Engineer: What surface does this nanobody cover on dihydrofolate reductase from Agromyces sp. Leaf222?

The target is: MGLVWAEAEGGVIGRDGGMPWHVPEDLAHFKAVTLGAPVVMGRKTWDSLNPRFRPLPGRRNVVVTRQAGWAVEGADAAASVDEALALVGDVDRVWVIGGSELFGSTLALADRLEVTELRHADGAFRPADGDVLAPPVGPEFEPTRGDEHTSASGIRYRFVTYRRP

The starting binder is: EVQLVESGGGLVQTGGSLRLSCTASGSIFSRRAMGWYRQVPGTQYELVAGILSGGSAFYEDSVKGRFTISRDNAKNTLYLQMNSLKPEDTGMYYCAGYGLLGLPSSWGQGTQVTVSS

Here is the predicted structure of the unmutated complex.
Amino acid sequence: MGLVWAEAEGGVIGRDGGMPWHVPEDLAHFKAVTLGAPVVMGRKTWDSLNPRFRPLPGRRNVVVTRQAGWAVEGADAAASVDEALALVGDVDRVWVIGGSELFGSTLALADRLEVTELRHADGAFRPADGDVLAPPVGPEFEPTRGDEHTSASGIRYRFVTYRRP
Amino acid sequence: EVQLVESGGGLVQTGGSLRLSCTASGSIFSRRAMGWYRQVPGTQYELVAGILSGGSAFYEDSVKGRFTISRDNAKNTLYLQMNSLKPEDTGMYYCAGYGLLGLPSSWGQGTQVTVSS
């Protein structure tokens, strides 16, 4: 199981149901990491997607929700992470793609984290009240940090892979 | 939820100009990055331009130097000034904020831009 997210300073992964940034290079990286594997997300993450862009193409979409009777075209529903894993079966890789509650509850099960670190001078990239945060990544994970790049919007980004030794 | 209403489209000759507007309901507009997307029916949606909450703008290469994105947070309004329009700019234009995966949120009905040769 792997987890994948992008975070700004202080671990910010969401604000008011959306993102204060847009990084096309991170979207391309997200696709490259997840394509061909099942993706597991919370209902909030699913609902944040424009219907024209969901389900995420080329990936089995699984939505974890406790809402009874929840069903949509293009996604499998699961009542828990354990149920979601049972649905996808014996596969090489499963990616948890958000949100913060799922990241927190699955971090202990993960053997790989794909984290994009974002920086920008704009104050919107620093934590604000009510922000959604990434789970703390402990010393049980060893990081490999890629080179820093700059997007067209001036956002600096770096891909970091965390693995359990 | 947030409602978005796009307007300002129309029919214009090659080399002409249009100014699109997008009005958002609700108070969260000023805290989001916003963008303009376009589509010719039967094709994929294309990001045209985006703007961060602090005002930093970015553009798709094909429109850079011709289009200018701006925002008025006091009026919850996003603008796209389109100059030197070309027939390939023809399409339905939508505005959106960015959702939790950095993909566009739901948008409105769109506004049609048609550039004649």

Analyst: Mainly two target stretches, R15 to L27 and T45 to F53, mixing charged groups, exposed backbone and hydrophobic side chains. Numbering runs sequentially along each chain, not by an antibody scheme. All structures and binding effects here are computed predictions, not measurements.

Engineer: Is the binder improved by G54->T in CDR2?

Analyst: It appears so; predicted binding strengthens. Glycine's backbone hydrogen bond to target D122 gives way to threonine resting against target F125, perhaps a good partner for its methyl group. Binder R31 also gains bonds to target D129 and D131. This variant becomes the parent.

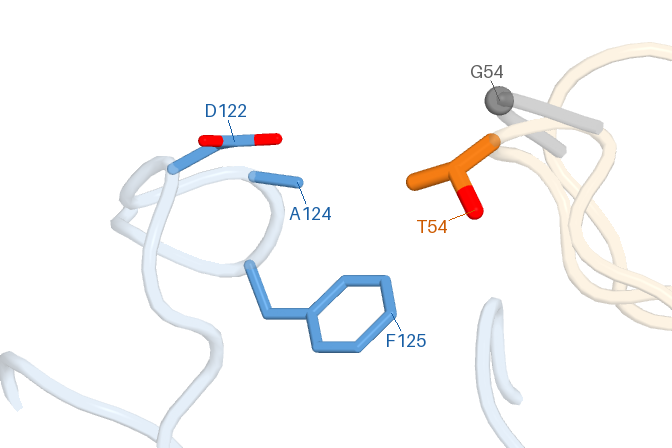
G54->T is shown with the old residue in gray, the new in orange, and target D122, A124 and F125 in blue. These views use one predicted model apiece and draw its polar contacts as dashes; some don't hold up in repeat predictions, and the text doesn't count them.

Engineer: Can I order L100->I in CDR3 without worrying about losing binding?

Analyst: No, predicted binding drops. Leucine touches target G17, G18 and S48; isoleucine shifts to M19, T45 and S48, losing a backbone hydrogen bond. Branching nearer the backbone may displace the loop, since binder L103 also leaves target L49. The parent stays.

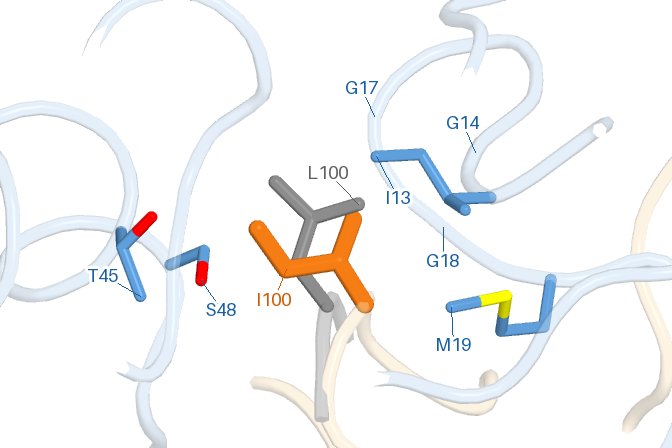
L100->I is shown near target G17, G18, M19, T45 and S48.

Engineer: True or false: R31->Y with A33->Y in CDR1 would boost affinity.

Analyst: False; predicted affinity falls sharply, so neither is kept. In the parent, R31 forms salt bridges with target D16 and D131, while A33 nestles against target P20 and W21. The variant cannot be placed reliably, leaving lost charge and crowding as guesses.

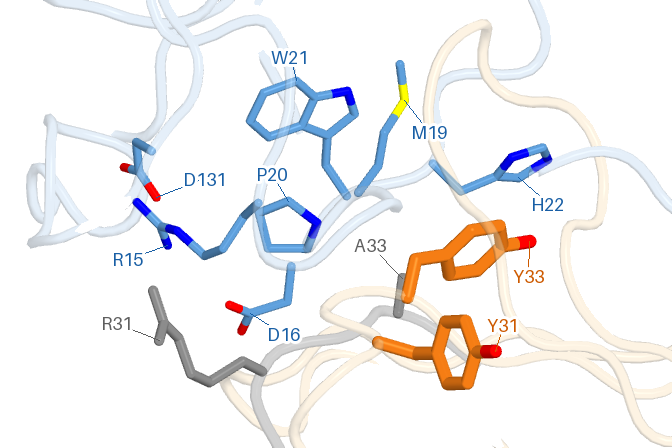
R31->Y and A33->Y are overlaid on the parent's pose near target D16, P20, W21 and D131.

Engineer: Assume L52->N in CDR2 and S105->F in CDR3 are introduced. Is binding predicted to drop?

Analyst: Yes, a steep drop is predicted, and the parent stands. Asparagine trades leucine's hydrophobic contact with target W21 and I155 for a hydrogen bond to the H22 backbone. Phenylalanine touches target S48 but loses serine's backbone bond to N50. Either trade could be responsible.

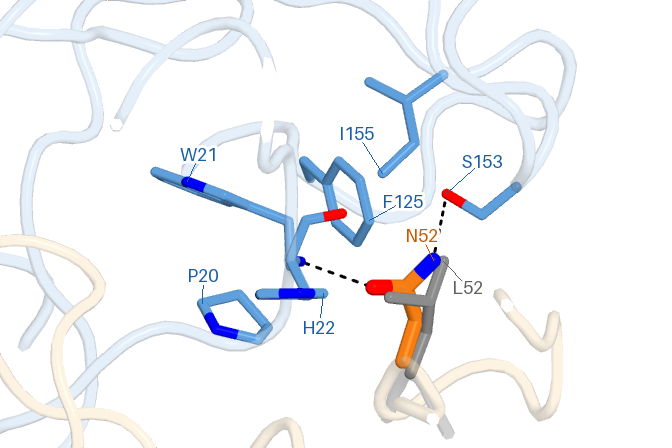
L52->N is shown beside target W21, H22 and I155.

Engineer: Is a variant with R32->L in CDR1 and S56->E in CDR2 likely to gain or lose affinity?

Analyst: It is expected to gain, and becomes the parent. Leucine gives up arginine's bond to the target D16 backbone and lies against G18 and M19, a plausible surface for a nonpolar group. Serine has no consistent partner, whereas glutamate hydrogen bonds to target H120. Neither mutation can be credited alone.

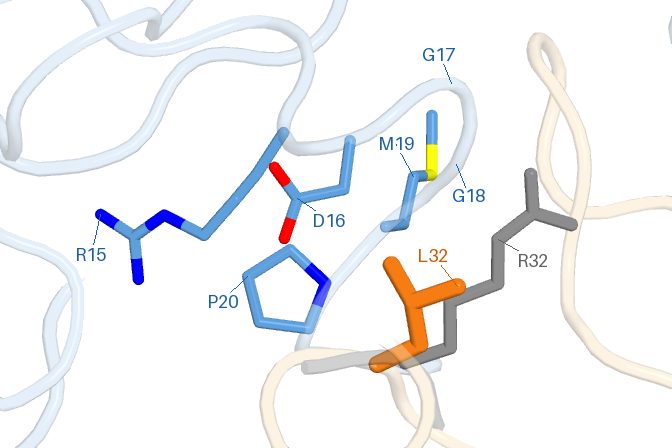
R32->L is shown near target D16, G18 and M19.

Engineer: Do L100->P and P104->F in CDR3 improve the binder?

Analyst: Apparently not; modelled binding is far worse, and both are discarded. The parent's L100 and P104 make backbone hydrogen bonds to target S48 and N50, respectively. No dependable arrangement emerges for the variant, though adding one proline and removing another could reshape the loop.

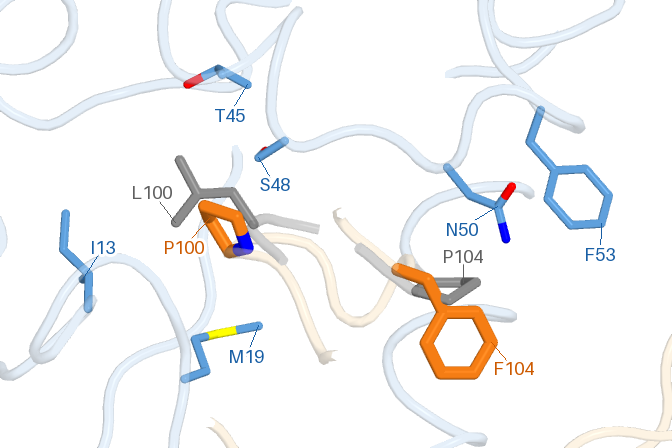
L100->P and P104->F are shown with target S48, N50 and F53.

Engineer: Can I safely order R31->Y alone?

Analyst: No, expect a large loss of binding, so arginine stays. Tyrosine still touches target D16, but the salt bridges to D16 and D131 and the bond to D129 disappear. Positive charge seems to suit this acidic patch despite target R15 nearby. This mutation could by itself account for the earlier double-tyrosine result.

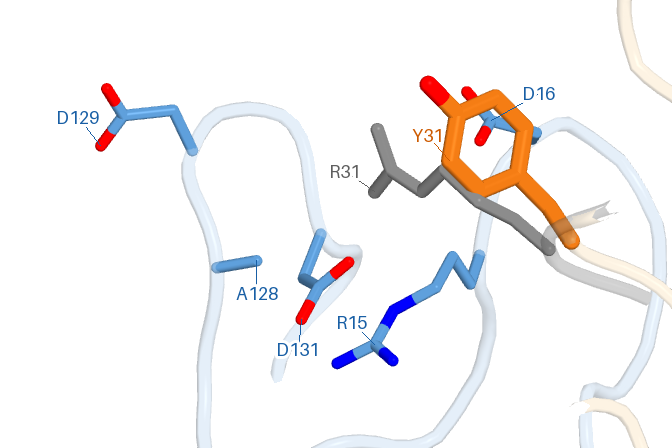
R31->Y is shown among target R15, D16, D129 and D131.

Engineer: True or false: S53->K in CDR2 would raise affinity.

Analyst: False; computed affinity plunges, and serine is retained. It sits against target P20 and hydrogen bonds to that residue's backbone. Lysine loses these contacts and approaches target R15, probably meeting repulsion. Binder R31 also loses its salt bridge to target D131.

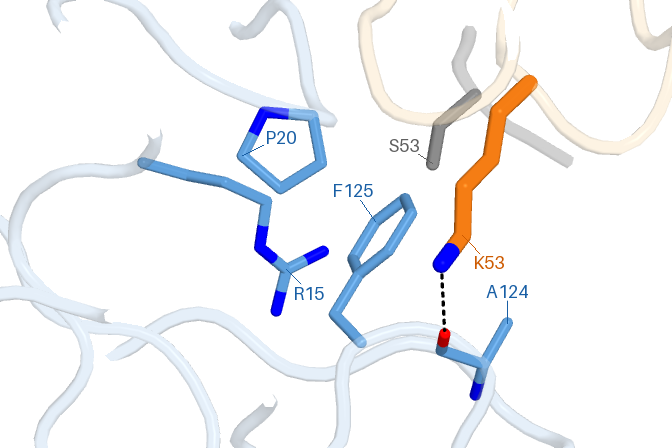
S53->K is shown near target R15 and P20.

Engineer: Suppose L52->F is introduced. Does predicted binding drop?

Analyst: Yes, it is predicted to drop greatly, so the parent is unchanged. Leucine fits against target W21 and I155, and a rigid ring may be too bulky there. Without a trustworthy bound structure, that remains an inference.

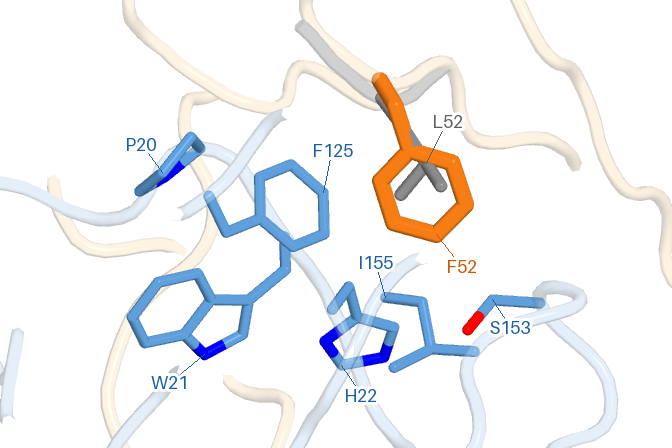
L52->F is overlaid on the parent's pose beside target W21 and I155.

Engineer: Assess Y98->F with G99->T in CDR3: gain or loss?

Analyst: A predicted gain, and both join the parent. Phenylalanine keeps tyrosine's contact with target H22, though not its backbone bond to M19. Glycine only grazes the target, whereas threonine settles against S48 and L49. That added packing may outweigh binder L100 losing its hold on target S48, but the mutations' effects are not separated.

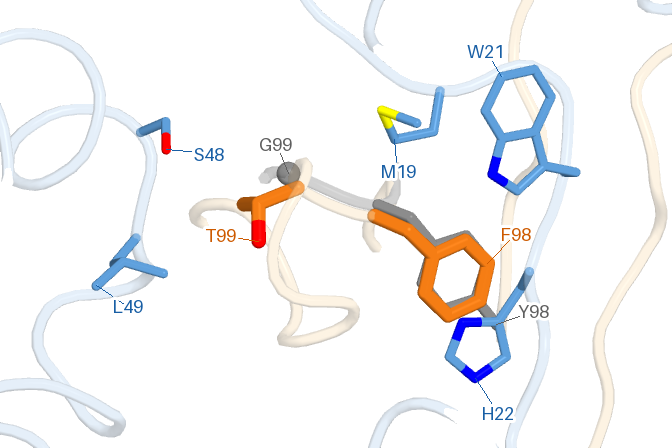
Y98->F and G99->T are shown with target M19, H22, S48 and L49.

Engineer: Is the binder improved by I28->N in CDR1?

Analyst: It appears not; predicted binding is about level. Both residues touch target D16, and asparagine adds a hydrogen bond to its backbone, perhaps merely replacing one with water. The parent keeps isoleucine.

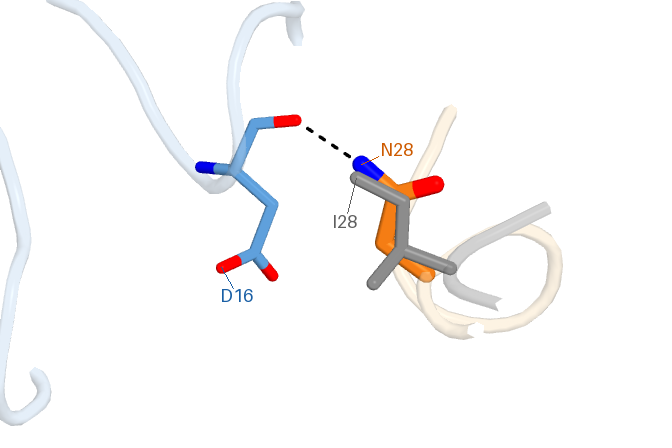
I28->N is shown beside target D16.

Engineer: Can I order L32->I in CDR1 with G102->Y in CDR3 without losing binding?

Analyst: No, binding is expected to weaken, so neither carries forward. Isoleucine preserves leucine's contacts with target G18 and M19. Glycine just brushes target H22 and L27, while tyrosine presses against these, M19, W21 and V23, and hydrogen bonds to D26. The richer contacts do not explain the decline.

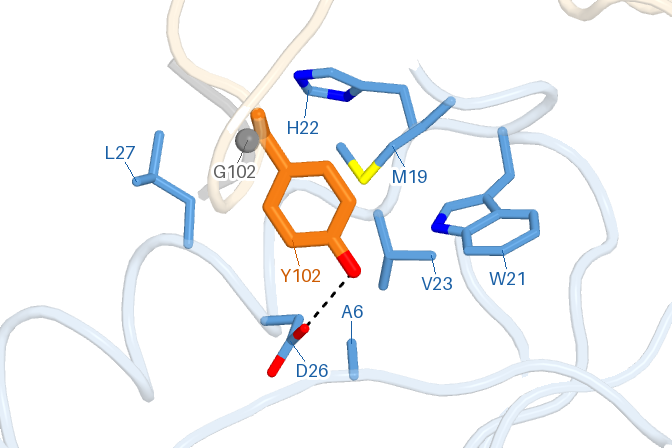
G102->Y is shown among target M19, W21, H22, V23, D26 and L27.

Engineer: True or false: F58->Y in CDR2 with S105->A in CDR3 would boost affinity.

Analyst: False; modelled affinity hardly moves, and the parent stays. Tyrosine retains contact with target H22 and S153, hydrogen bonds to H22, and reaches P24 and A152, without evident net benefit. Alanine preserves the bond to target N50, which uses the binder's backbone rather than serine's hydroxyl.

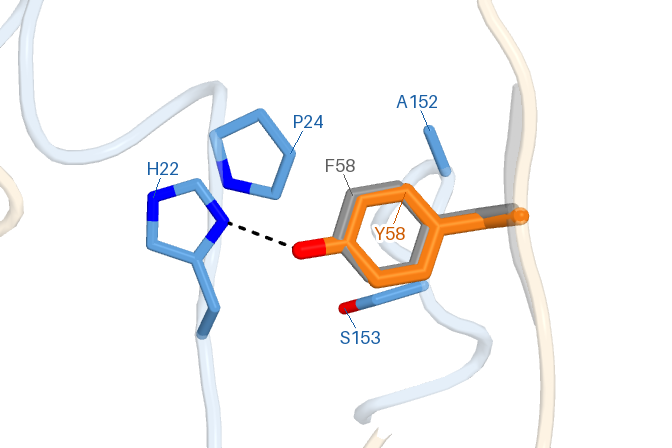
F58->Y is shown near target H22, P24, A152 and S153.

Engineer: Assume L32->M and F98->S are introduced. Is a drop predicted?

Analyst: Yes, predicted binding falls, and both are set aside. Methionine only skims target G18 and M19, where leucine sits closely. Serine exchanges the ring's contact with target H22 for bonds to the M19 and W21 backbone, and binder T99 leaves target S48 and L49. Looser packing in either loop may be the cause.

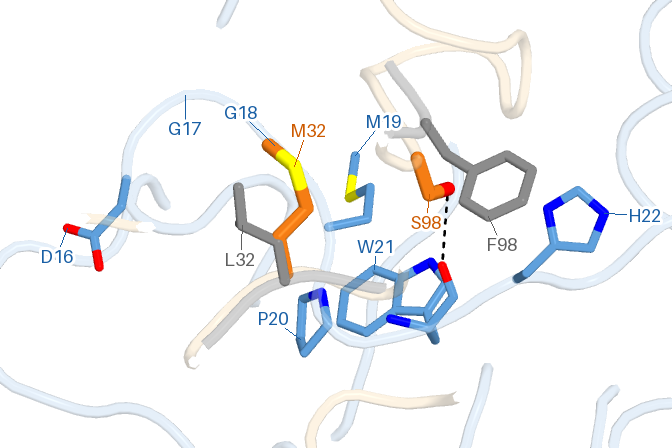
L32->M and F98->S are shown with target G18, M19, W21 and H22.

Engineer: Assess whether S53->T with F98->L gains or loses affinity.

Analyst: It is predicted to lose heavily, and is not adopted. Threonine keeps serine's contacts with target P20; leucine still touches target H22 and adds a backbone bond to M19. Binder L100 leaves target T45, but the contacts scarcely explain so large a loss.

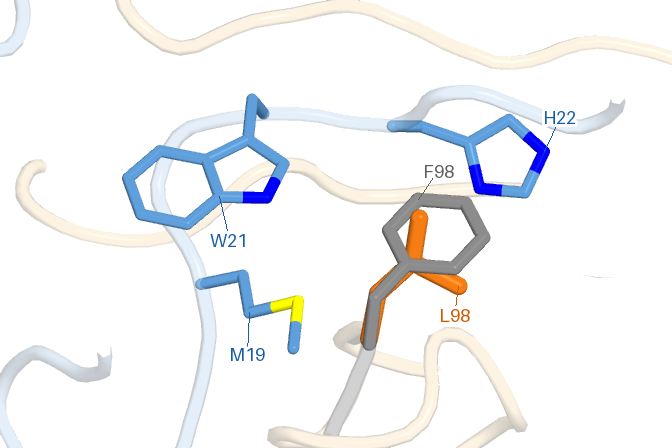
F98->L is shown beside target M19, W21 and H22.

Engineer: Which design comes out best?

Analyst: The parent carrying R32->L, G54->T, S56->E, Y98->F and G99->T, predicted to bind far better than the start: EVQLVESGGGLVQTGGSLRLSCTASGSIFSRLAMGWYRQVPGTQYELVAGILSTGEAFYEDSVKGRFTISRDNAKNTLYLQMNSLKPEDTGMYYCAGFTLLGLPSSWGQGTQVTVSS

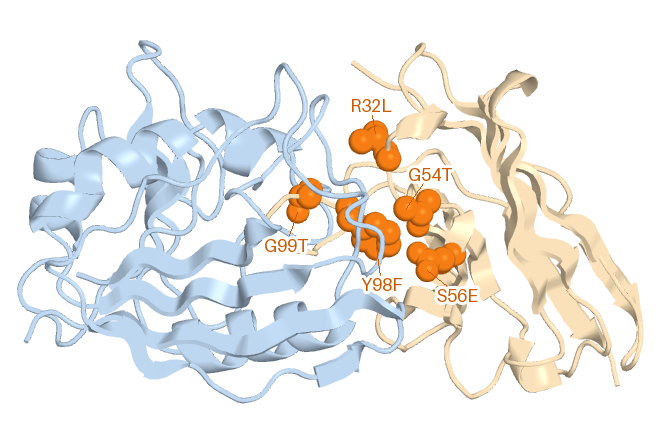
The final complex is shown with the target pale blue, the binder pale orange, and side chains differing from the start as orange spheres.

Engineer: What does this target want from a binder?

Analyst: The predictions favor positive charge at binder position 31 beside target D16, leucine at 52 against target W21 and I155, and a small serine at 53 on target P20. They also favor threonine at 54 by target F125 and two binder pairs: L32 with E56, meeting target M19 and H120, and aromatic F98 with compact T99, meeting target H22 and L49. Binder L101 and L103 supply hydrophobic contact around target L49, while framework Y45 and W107 cover target R52 and F53, though no variant tests these four.

The predictions disfavor tyrosine at binder position 31, phenylalanine at 52, lysine at 53 and isoleucine at 100. Paired mutations also caution against moving CDR3's proline, removing the ring at 98 or adding bulk at 102. Extra hydrogen bonds alone do not reliably improve predicted binding.